The binder covers a surface of the type II toxin-antitoxin system HicA family toxin made of two strands, the short loop that joins them, and parts of the neighboring loops. This surface mixes nonpolar side chains with exposed backbone groups, and an arginine lies at one side. The binder is an antibody Fv, a paired heavy and light variable domain.

Target sequence: MSYRDVARKLATLGCREVPRKGGGSHRKWLNPASGQSTVVPDWGSKDLKTGTVRGVVKQLGLSQIDFDAA

Starting design: VH: EVQLVQSGAEVKKPGSSVKVSCKASGGSFRRFSYSWVRQAPGQGLEWMGVIYPKVDITDYAQKFQGRVTITADESTSTAYMELSSLRSEDTAVYYCARVGDVPNRHAFAYWGQGTLVTVSS VL: NFMLTQPHSVSESPGKTVTISCTRSSGSIRSSHIQWYQQRPGSAPTTVIYRGTNRPSGVPDRFSGSIDSSSNSASLTISGLKTEDEADYYCQSYDSSSRQTVFGGGTKLTVL

Predicted complex (target, then binder):
């Protein structure tokens, strides 16, 4: 699952990307419902590791079941 | 113990601005979101906006867009709400509110005592 | 964008049960969490229900929340009604599409 796939699922679940000032491979995301935020690596079309994706879901206060179904 | 302590009551003239403070205790200020909610005499609750200090994001209620500014100072654990171009209809009690911690992050679990702002000539 | 509609007032006798409704105007009531607040005169609101059905610590179990998909509404039910329950009650949700917190108009509960 690439960054674009993760980002689409996060947006579907009500999360939003925090505008960034500069470049870099890391994107910050906020879940407004929980007020929690995390960093998601953006490696373009390269897949993120399953553990990284699970960590993002947990750090945003999301259900893994809801994320998988999104 | 989490407490939100707001600045004192204010009397303002139409056309002026007011800035209300909300000092949070109990630590971890930046981990939570802070909303401002007002209530005119005899009326319901009206959400004005929210700040997420950790990521420095604000969202405003559409009605107040352009007149309200919400800020936060992490060094003093204080949120602020400034409302400009005041009119008599802005006479209300202004509350700050913080979301709860897991599992209650969806609710405004802590409320300040309220700040009465009276706008009169 | 959606609205939450509550009855303006409800009344009931001590010891009885009252239900306050909160109807969502568009989109599913289940697409976001519903909170309920109690506000006594002269006081800040307090949370009595969060995420539709959960009670914060210290809230009596005679307060309960429910969600009904068929009527697209949430309900706050207060059983064993006491005179101290006389207050204004607000439902609240979050609209992620517009990034707005939405309150219902409030319901004045009178205990006769």
């Amino acid at each position: 699952m690439s960054y674009r796939d993760v980002a689409r699922k996060l947006a579907t679940l009500g999360c939003r990307e925090v505008p960034r000032k500069g470049g870099g491979s890391h994107r910050k995301w906020l879940n407004p419902a929980s007020g929690q935020s995390t960093v998601v690596p953006d490696w373009g079309s390269k897949d993120l590791k399953t553990g990284t994706v699970r960590g993002v879901v947990k750090q945003l206060g999301l259900s893994q079941i809801d994320f998988d179904a999104a | 113990e989490v407490q939100l302590v707001q600045s004192g009551a204010e009397v303002k003239k139409p056309g002026s601005s007011v800035k209300v403070s909300c000092k949070a205790s109990g630590g971890s200020f930046r981990r939570f979101s802070y909303s401002w909610v007002r209530q005119a005499p005899g009326q319901g609750l009206e959400w004005m906006g929210v700040i997420y200090p950790k990521v420095d994001i604000t969202d405003y209620a559409q009605k107040f867009q352009g007149r309200v500014t919400i800020t936060a100072d992490e060094s003093t654990s204080t949120a602020y709400m400034e409302l400009s171009s005041l009119r008599s209809e802005d006479t209300a009690v202004y509350y700050c509110a913080r979301v709860g911690d897991v599992p209650n992050r969806h609710a405004f679990a802590y409320w300040g005592q309220g700040t009465l702002v009276t706008v009169s000539s | 964008n959606f609205m939450l509609t509550q009855p303006h007032s409800v009344s009931e006798s001590p010891g009885k049960t009252v239900t306050i409704s909160c109807t969502r105007s568009s989109g599913s009531i289940r697409s976001s969490h519903i909170q309920w607040y109690q506000q006594r005169p002269g006081s800040a609101p307090t949370t009595v229900i969060y995420r539709g059905t959960n009670r914060p610590s210290g809230v009596p179990d005679r307060f309960s929340g429910s969600i009904d998909s068929s009527s697209n509404s949430a309900s706050l039910t207060i059983s064993g009604l006491k005179t101290e329950d006389e207050a204004d009650y607000y439902c609240q949700s979050y609209d992620s599409s517009s990034r707005q917190t939405v309150f219902g108009g409030g319901t004045k509960l009178t205990v006769l």

Binder residues carry the prefix H: for the heavy chain or L: for the light chain, and target residues have no prefix. Numbering runs sequentially along each chain rather than following an antibody scheme. All structures and outcomes here are computed, so each verdict reflects a predicted interface and not a laboratory measurement.

In the starting design, the second heavy-chain binding loop, CDR-H2, supplies much of the contact. H:Y52, H:V55 and H:I57 gather around target L30, and H:D59 forms a salt bridge with R16. From CDR-H3, H:R105 lies against S34 and Q36, and H:H106 against A33. The light chain places L:Y94 on P32 and L:R99 beside R16.

## Round 1: H:Y52→D

The edit H:Y52→D, in CDR-H2, scores below the starting design, which remains the incumbent, the best design so far. The tyrosine rests against L30, P32 and G35, a largely nonpolar patch. Aspartate is short and charged, and would probably cover this patch poorly while resisting the loss of its surrounding water. The variant cannot be placed reliably on the target, so this reading depends on the old contacts alone.

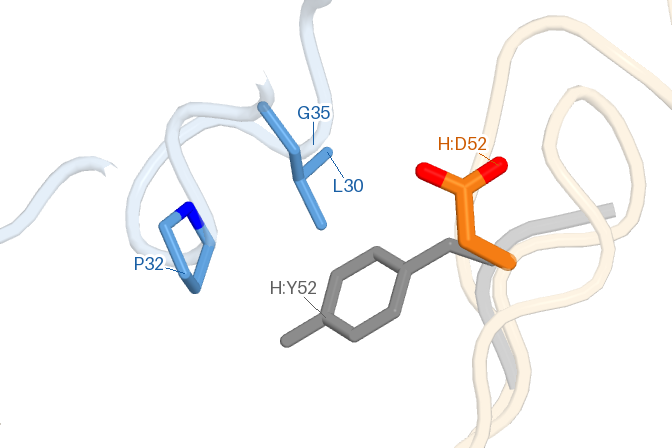
H:Y52→D is laid onto the incumbent's pose near L30, P32 and G35, with the old side chain gray, the new one orange and target residues blue. Dashes in these pictures mark polar contacts in a single prediction; the text goes by what most predictions agree on, which may be fewer bonds.

## Round 2: H:Y52→E

H:Y52→E comes out far behind the incumbent in the prediction and is dropped. Again the binding arrangement is too uncertain to assign new contacts. Glutamate reaches farther than aspartate, but a flexible chain ending in a charge is apparently no substitute for a broad ring over L30, P32 and G35.

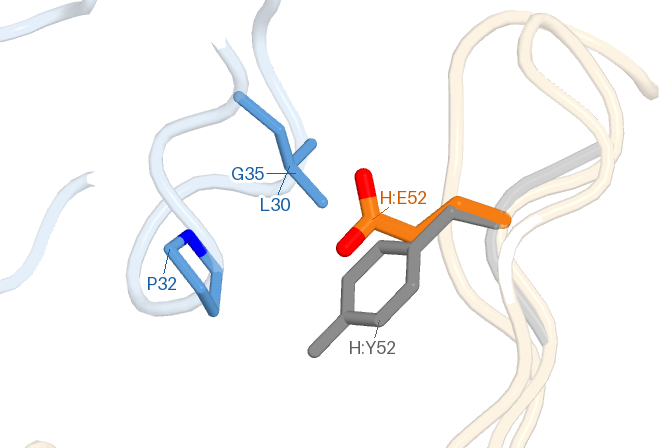
H:Y52→E is superimposed on the incumbent's pose beside target L30, P32 and G35.

## Round 3: H:V99→K

In CDR-H3, H:V99→K is predicted to strengthen binding greatly, and the variant becomes the incumbent. The valine makes no consistent contact with the target, whereas the lysine hydrogen-bonds to the backbone of P32 and A33. Its length probably lets the amino group reach carbonyl oxygens in the target loop, showing how a lysine can be useful without an acidic partner. Elsewhere, H:H106 gains contact with S34, and L:S96 with G14.

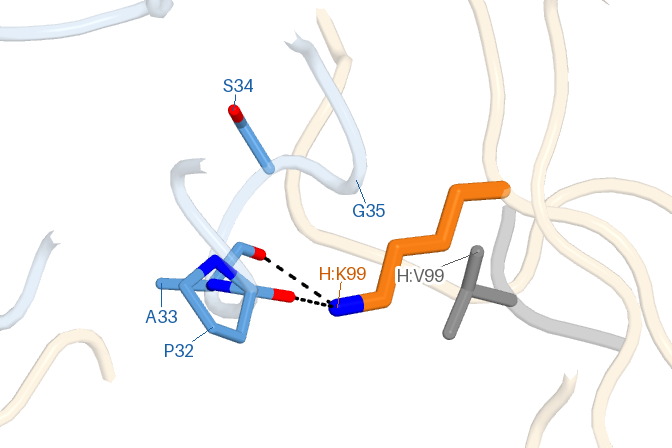
H:V99→K is shown with target residues P32, A33, S34 and G35.

## Round 4: H:K54→L

The calculation favors H:K54→L, and this CDR-H2 edit is carried forward alongside H:K99. The lysine only grazes S37, while the leucine settles against both S37 and T38. CDR-H1 also engages: H:R31 and H:S33 form main-chain hydrogen bonds with the backbone of S37 and G35, respectively, and H:F32 meets Q36.

In exchange, H:Y52 loses P32, H:I57 loses R16, and H:K99 gives up its bond to A33. A compact nonpolar side chain may let the heavy chain sit more snugly along the target strand, a gain that seems to outweigh these losses.

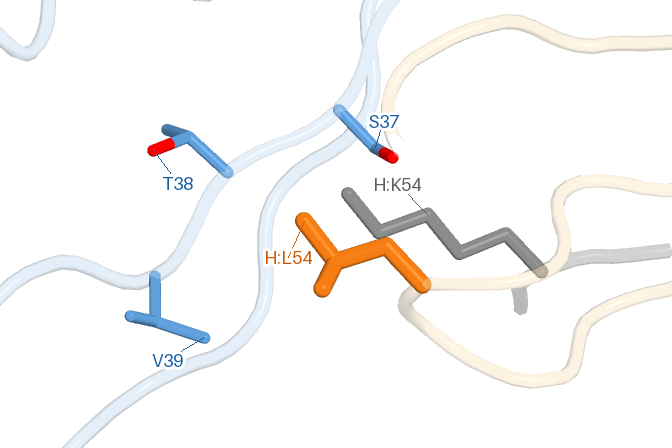
H:K54→L appears beside target S37, T38 and V39.

## Round 5: H:Y52→H

H:Y52→H scores far below the incumbent, so tyrosine stays. The tyrosine now covers L30 and G35, and histidine keeps only L30. Its neighbors suffer too, with H:V55 losing S37 and H:I57 losing L30, although the H:R31 backbone gains a hydrogen bond to S37. An aromatic ring alone seems insufficient, perhaps because this smaller, more polar one supports the surrounding packing less well.

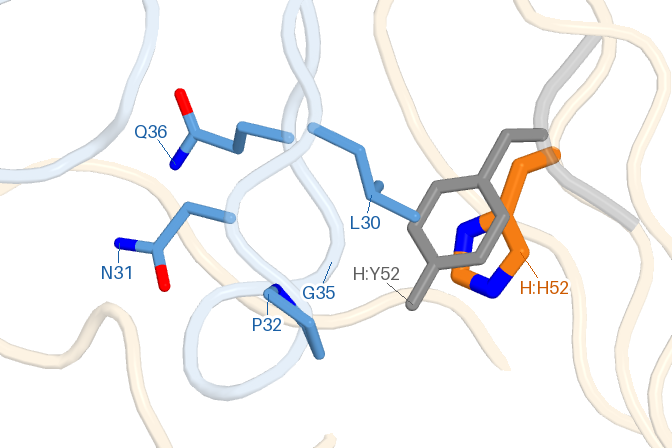
H:Y52→H is drawn with nearby target residues, including L30, P32 and G35.

## Round 6: H:F32→L

With H:F32→L, in CDR-H1, the prediction is essentially unchanged, and the incumbent is retained. Leucine lies against Q36 as phenylalanine does, suggesting that this contact does not require a ring. The hydrogen bond from H:D101 to Q36 and the contact of H:R105 with S34 disappear without an evident net cost.

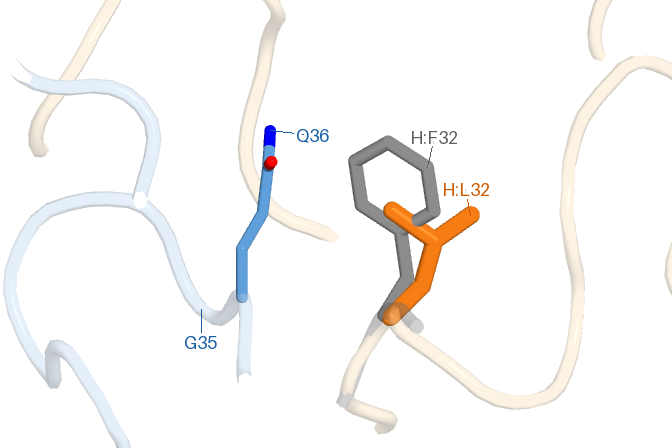
H:F32→L is shown next to target G35 and Q36.

## Round 7: H:H106→D

The CDR-H3 edit H:H106→D scores about level with the incumbent and is not kept. Histidine rests on A33 and shares a backbone hydrogen bond with it, whereas aspartate only brushes that residue. The contacts do not explain why this loss costs so little.

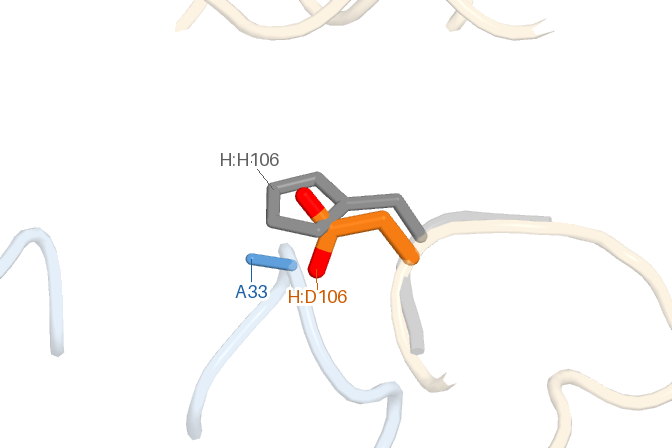
H:H106→D is shown with target A33.

## Round 8: H:R105→K

H:R105→K, also in CDR-H3, is neither favored nor disfavored by the calculation, and arginine remains. The arginine touches S34 and hydrogen-bonds to the backbone of G61. Lysine preserves that bond and trades the S34 contact for one with G61. Both side chains are long, positively charged donors, which plausibly makes them interchangeable here.

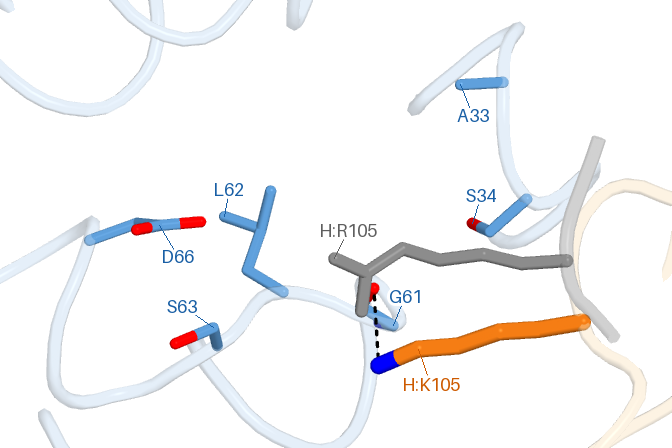
H:R105→K appears among target residues including S34, G61 and S63.

## Round 9: H:L54→Y

H:L54→Y is predicted to weaken binding, and the incumbent keeps its leucine. Tyrosine retains the contacts with S37 and T38 and extends to V39, while H:R105 gains packing against G61. Touching more of the target therefore need not improve a design. The contacts do not account for the decline, though the larger, stiffer side chain may fit less comfortably along the strand.

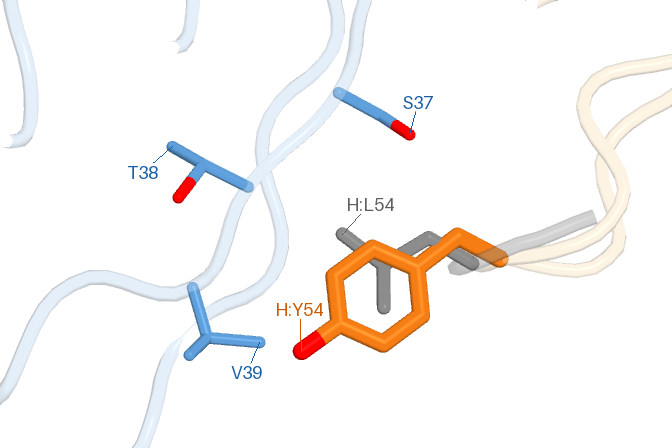
H:L54→Y is drawn alongside target S37, T38 and V39.

## Round 10: H:I57→V

H:I57→V comes out ahead in the prediction, and joins H:L54 and H:K99 in the new incumbent. This CDR-H2 position lies against V18 and L30 with either residue. Valine keeps the branched, nonpolar character of isoleucine with one carbon fewer, and elsewhere H:K99 recovers its hydrogen bond to the A33 backbone. The smaller side chain may allow a subtle settling of the interface that benefits another loop.

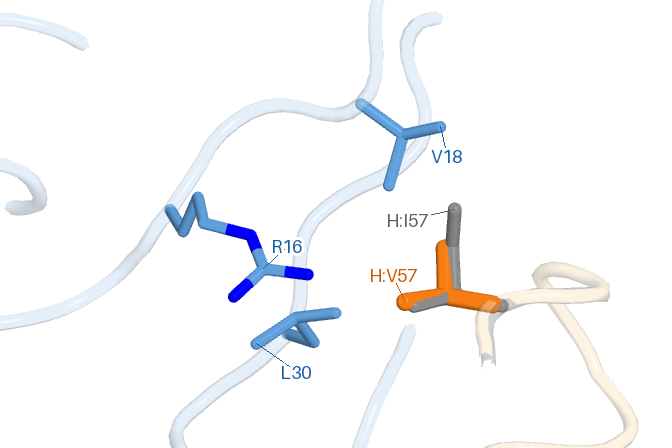
H:I57→V is shown near target R16, V18 and L30.

## Round 11: H:Y52→N

The calculation strongly disfavors H:Y52→N, and the edit is discarded. Asparagine still touches L30, but replaces packing against G35 with hydrogen bonds to the G35 backbone and to S37. The backbones of H:R31 and H:L54 gain bonds to S37 and K28, respectively, while H:V55 loses S37 and H:K99 loses its bond to P32.

New hydrogen bonds often bring little net benefit, since they replace bonds to water. Together with the aspartate, glutamate and histidine variants, this result suggests that the large ring surface of tyrosine is what matters.

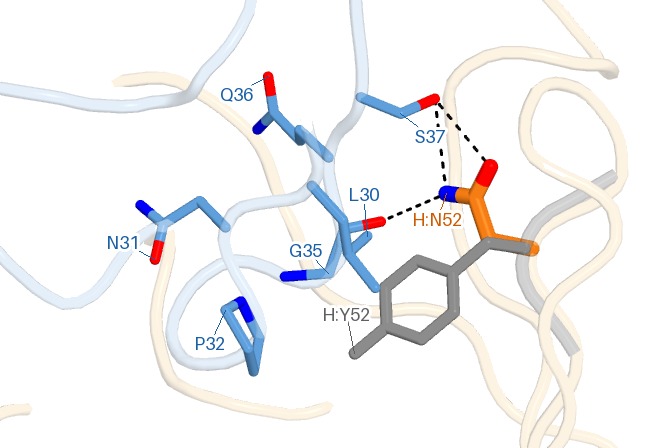
H:Y52→N is shown with target residues including L30, G35 and S37.

## Round 12: H:H106→N

H:H106→N leaves the prediction about where it was, and histidine is retained. Asparagine reproduces both the packing against A33 and the backbone hydrogen bond, which needs no particular side chain. Since aspartate is also tolerated, side-chain identity appears to count for little among the residues tried here.

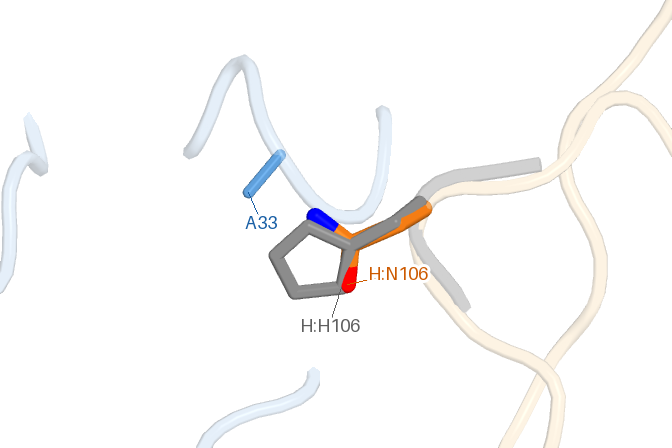
H:H106→N is drawn beside target A33.

## Round 13: H:V57→K

H:V57→K is predicted to weaken binding greatly, so valine stays. Lysine still reaches V18 and L30, but it brings a positive charge close to R16. Repulsion is a likely cause, compounded by the cost of holding a charged residue against a nonpolar patch. The residue type that helps at H:99 meets a very different environment here.

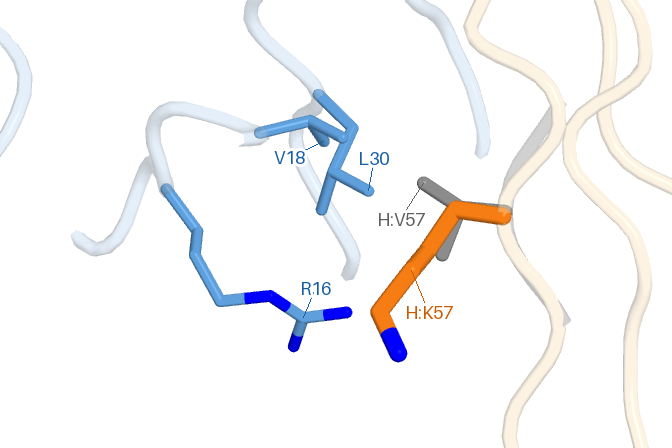
H:V57→K appears with target R16, V18 and L30.

## Round 14: H:V102→N

The variant carrying H:V102→N comes out roughly even with the incumbent and does not replace it. Neither residue makes a lasting contact with the target. Although the position belongs to CDR-H3, its side chain seems to lie outside the working interface, where a change in polarity has little effect.

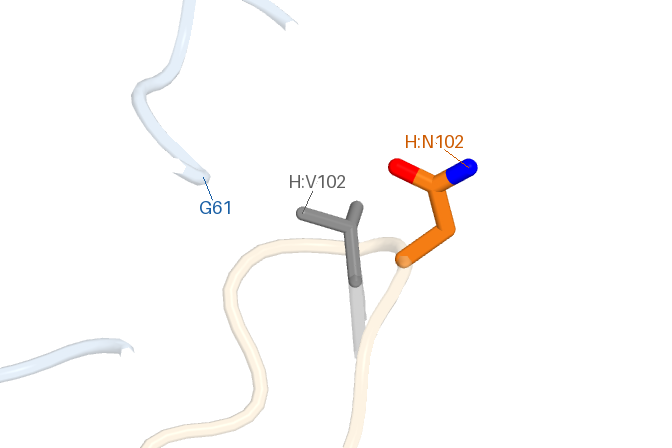
H:V102→N is shown with target G61.

## Round 15: H:D59→E

In CDR-H2, H:D59→E makes no appreciable difference to predicted binding, and aspartate is kept. Both acids form a salt bridge with R16. The flexibility of glutamate and arginine can presumably absorb the extra methylene group. Because the edit preserves the charge, it does not reveal how much the bridge itself contributes.

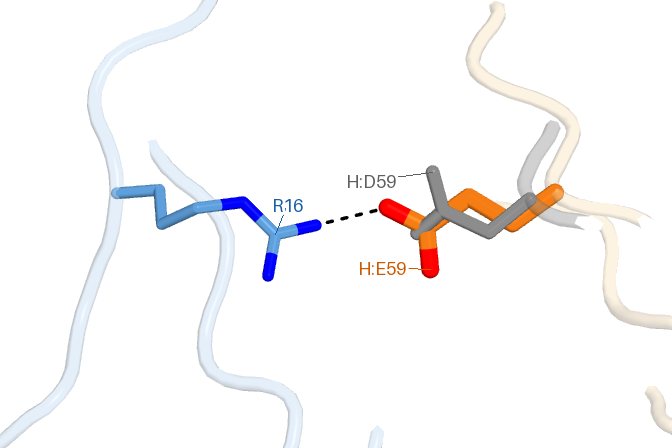
H:D59→E is drawn next to target R16.

## Round 16: H:R30→D

H:R30→D scores on a par with the incumbent, which stands. Arginine and aspartate alike make only glancing contact with S37 from this CDR-H1 position. Tolerance of a full charge reversal suggests a peripheral side chain that interacts mostly with solvent.

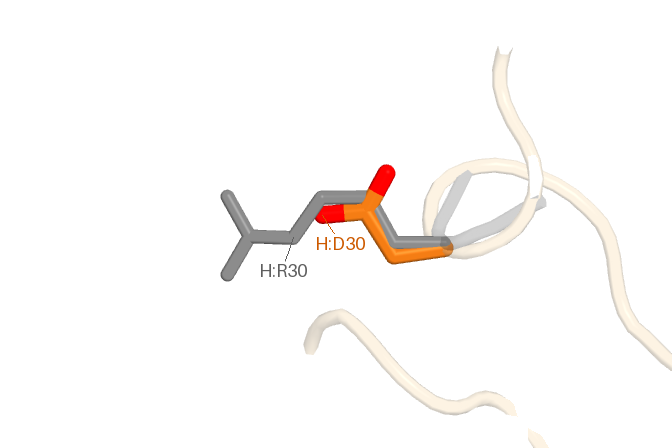
H:R30→D is shown with no target residue close enough to be drawn.

## Round 17: H:L54→P

H:L54→P falls far behind in the prediction and is rejected. Where leucine lies against S37 and T38, proline scarcely reaches S37. The backbone hydrogen bond between H:R31 and S37 is lost, as is the bond from H:D101 to Q36. Proline offers little reach and restricts the main chain, so it may both remove local packing and disturb how the neighboring loops meet the strand.

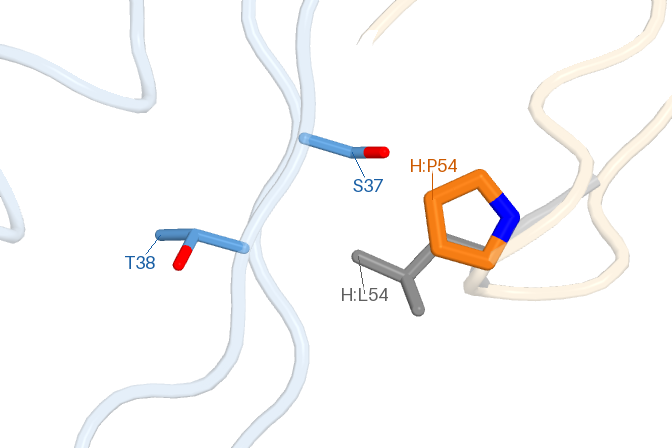
H:L54→P appears beside target S37 and T38.

## What the target wants from a binder

The best design in the series is the incumbent from round 10. It carries H:K54→L/H:I57→V/H:V99→K, scores far above the starting design, and has a confidently predicted interface.

Final design: VH: EVQLVQSGAEVKKPGSSVKVSCKASGGSFRRFSYSWVRQAPGQGLEWMGVIYPLVDVTDYAQKFQGRVTITADESTSTAYMELSSLRSEDTAVYYCARKGDVPNRHAFAYWGQGTLVTVSS VL: NFMLTQPHSVSESPGKTVTISCTRSSGSIRSSHIQWYQQRPGSAPTTVIYRGTNRPSGVPDRFSGSIDSSSNSASLTISGLKTEDEADYYCQSYDSSSRQTVFGGGTKLTVL

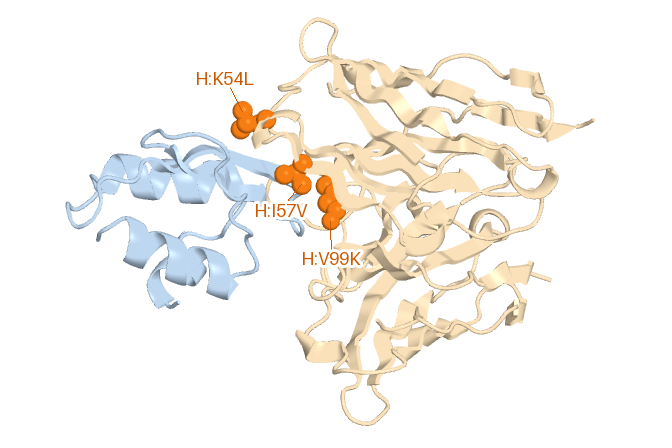
The whole final complex is shown with the target pale blue, the binder pale orange and the side chains that differ from the start as orange spheres.

The predictions favor a largely nonpolar CDR-H2 over the target's V18, L30 and the stretch from G35 to T38. They prefer tyrosine at H:52 to every replacement tried, leucine at H:54 to lysine, tyrosine or proline, and valine at H:57 to isoleucine or lysine. H:V55 completes this surface, though no edit tests it.

Around that core, the favored design bonds to the target's backbone. Lysine at H:99, a long donor reaching P32 and A33, gives the largest predicted gain, while H:R31 and H:S33 pair with S37 and G35 through their main chains. Either arginine or lysine serves at H:105, either acid at H:59, and either phenylalanine or leucine at H:32. The edits tried at H:30, H:102 and H:106 matter little.

The predictions argue against smaller polar or charged residues at H:52, a bulky ring or especially a proline at H:54, and a positive charge at H:57 beside the target's R16.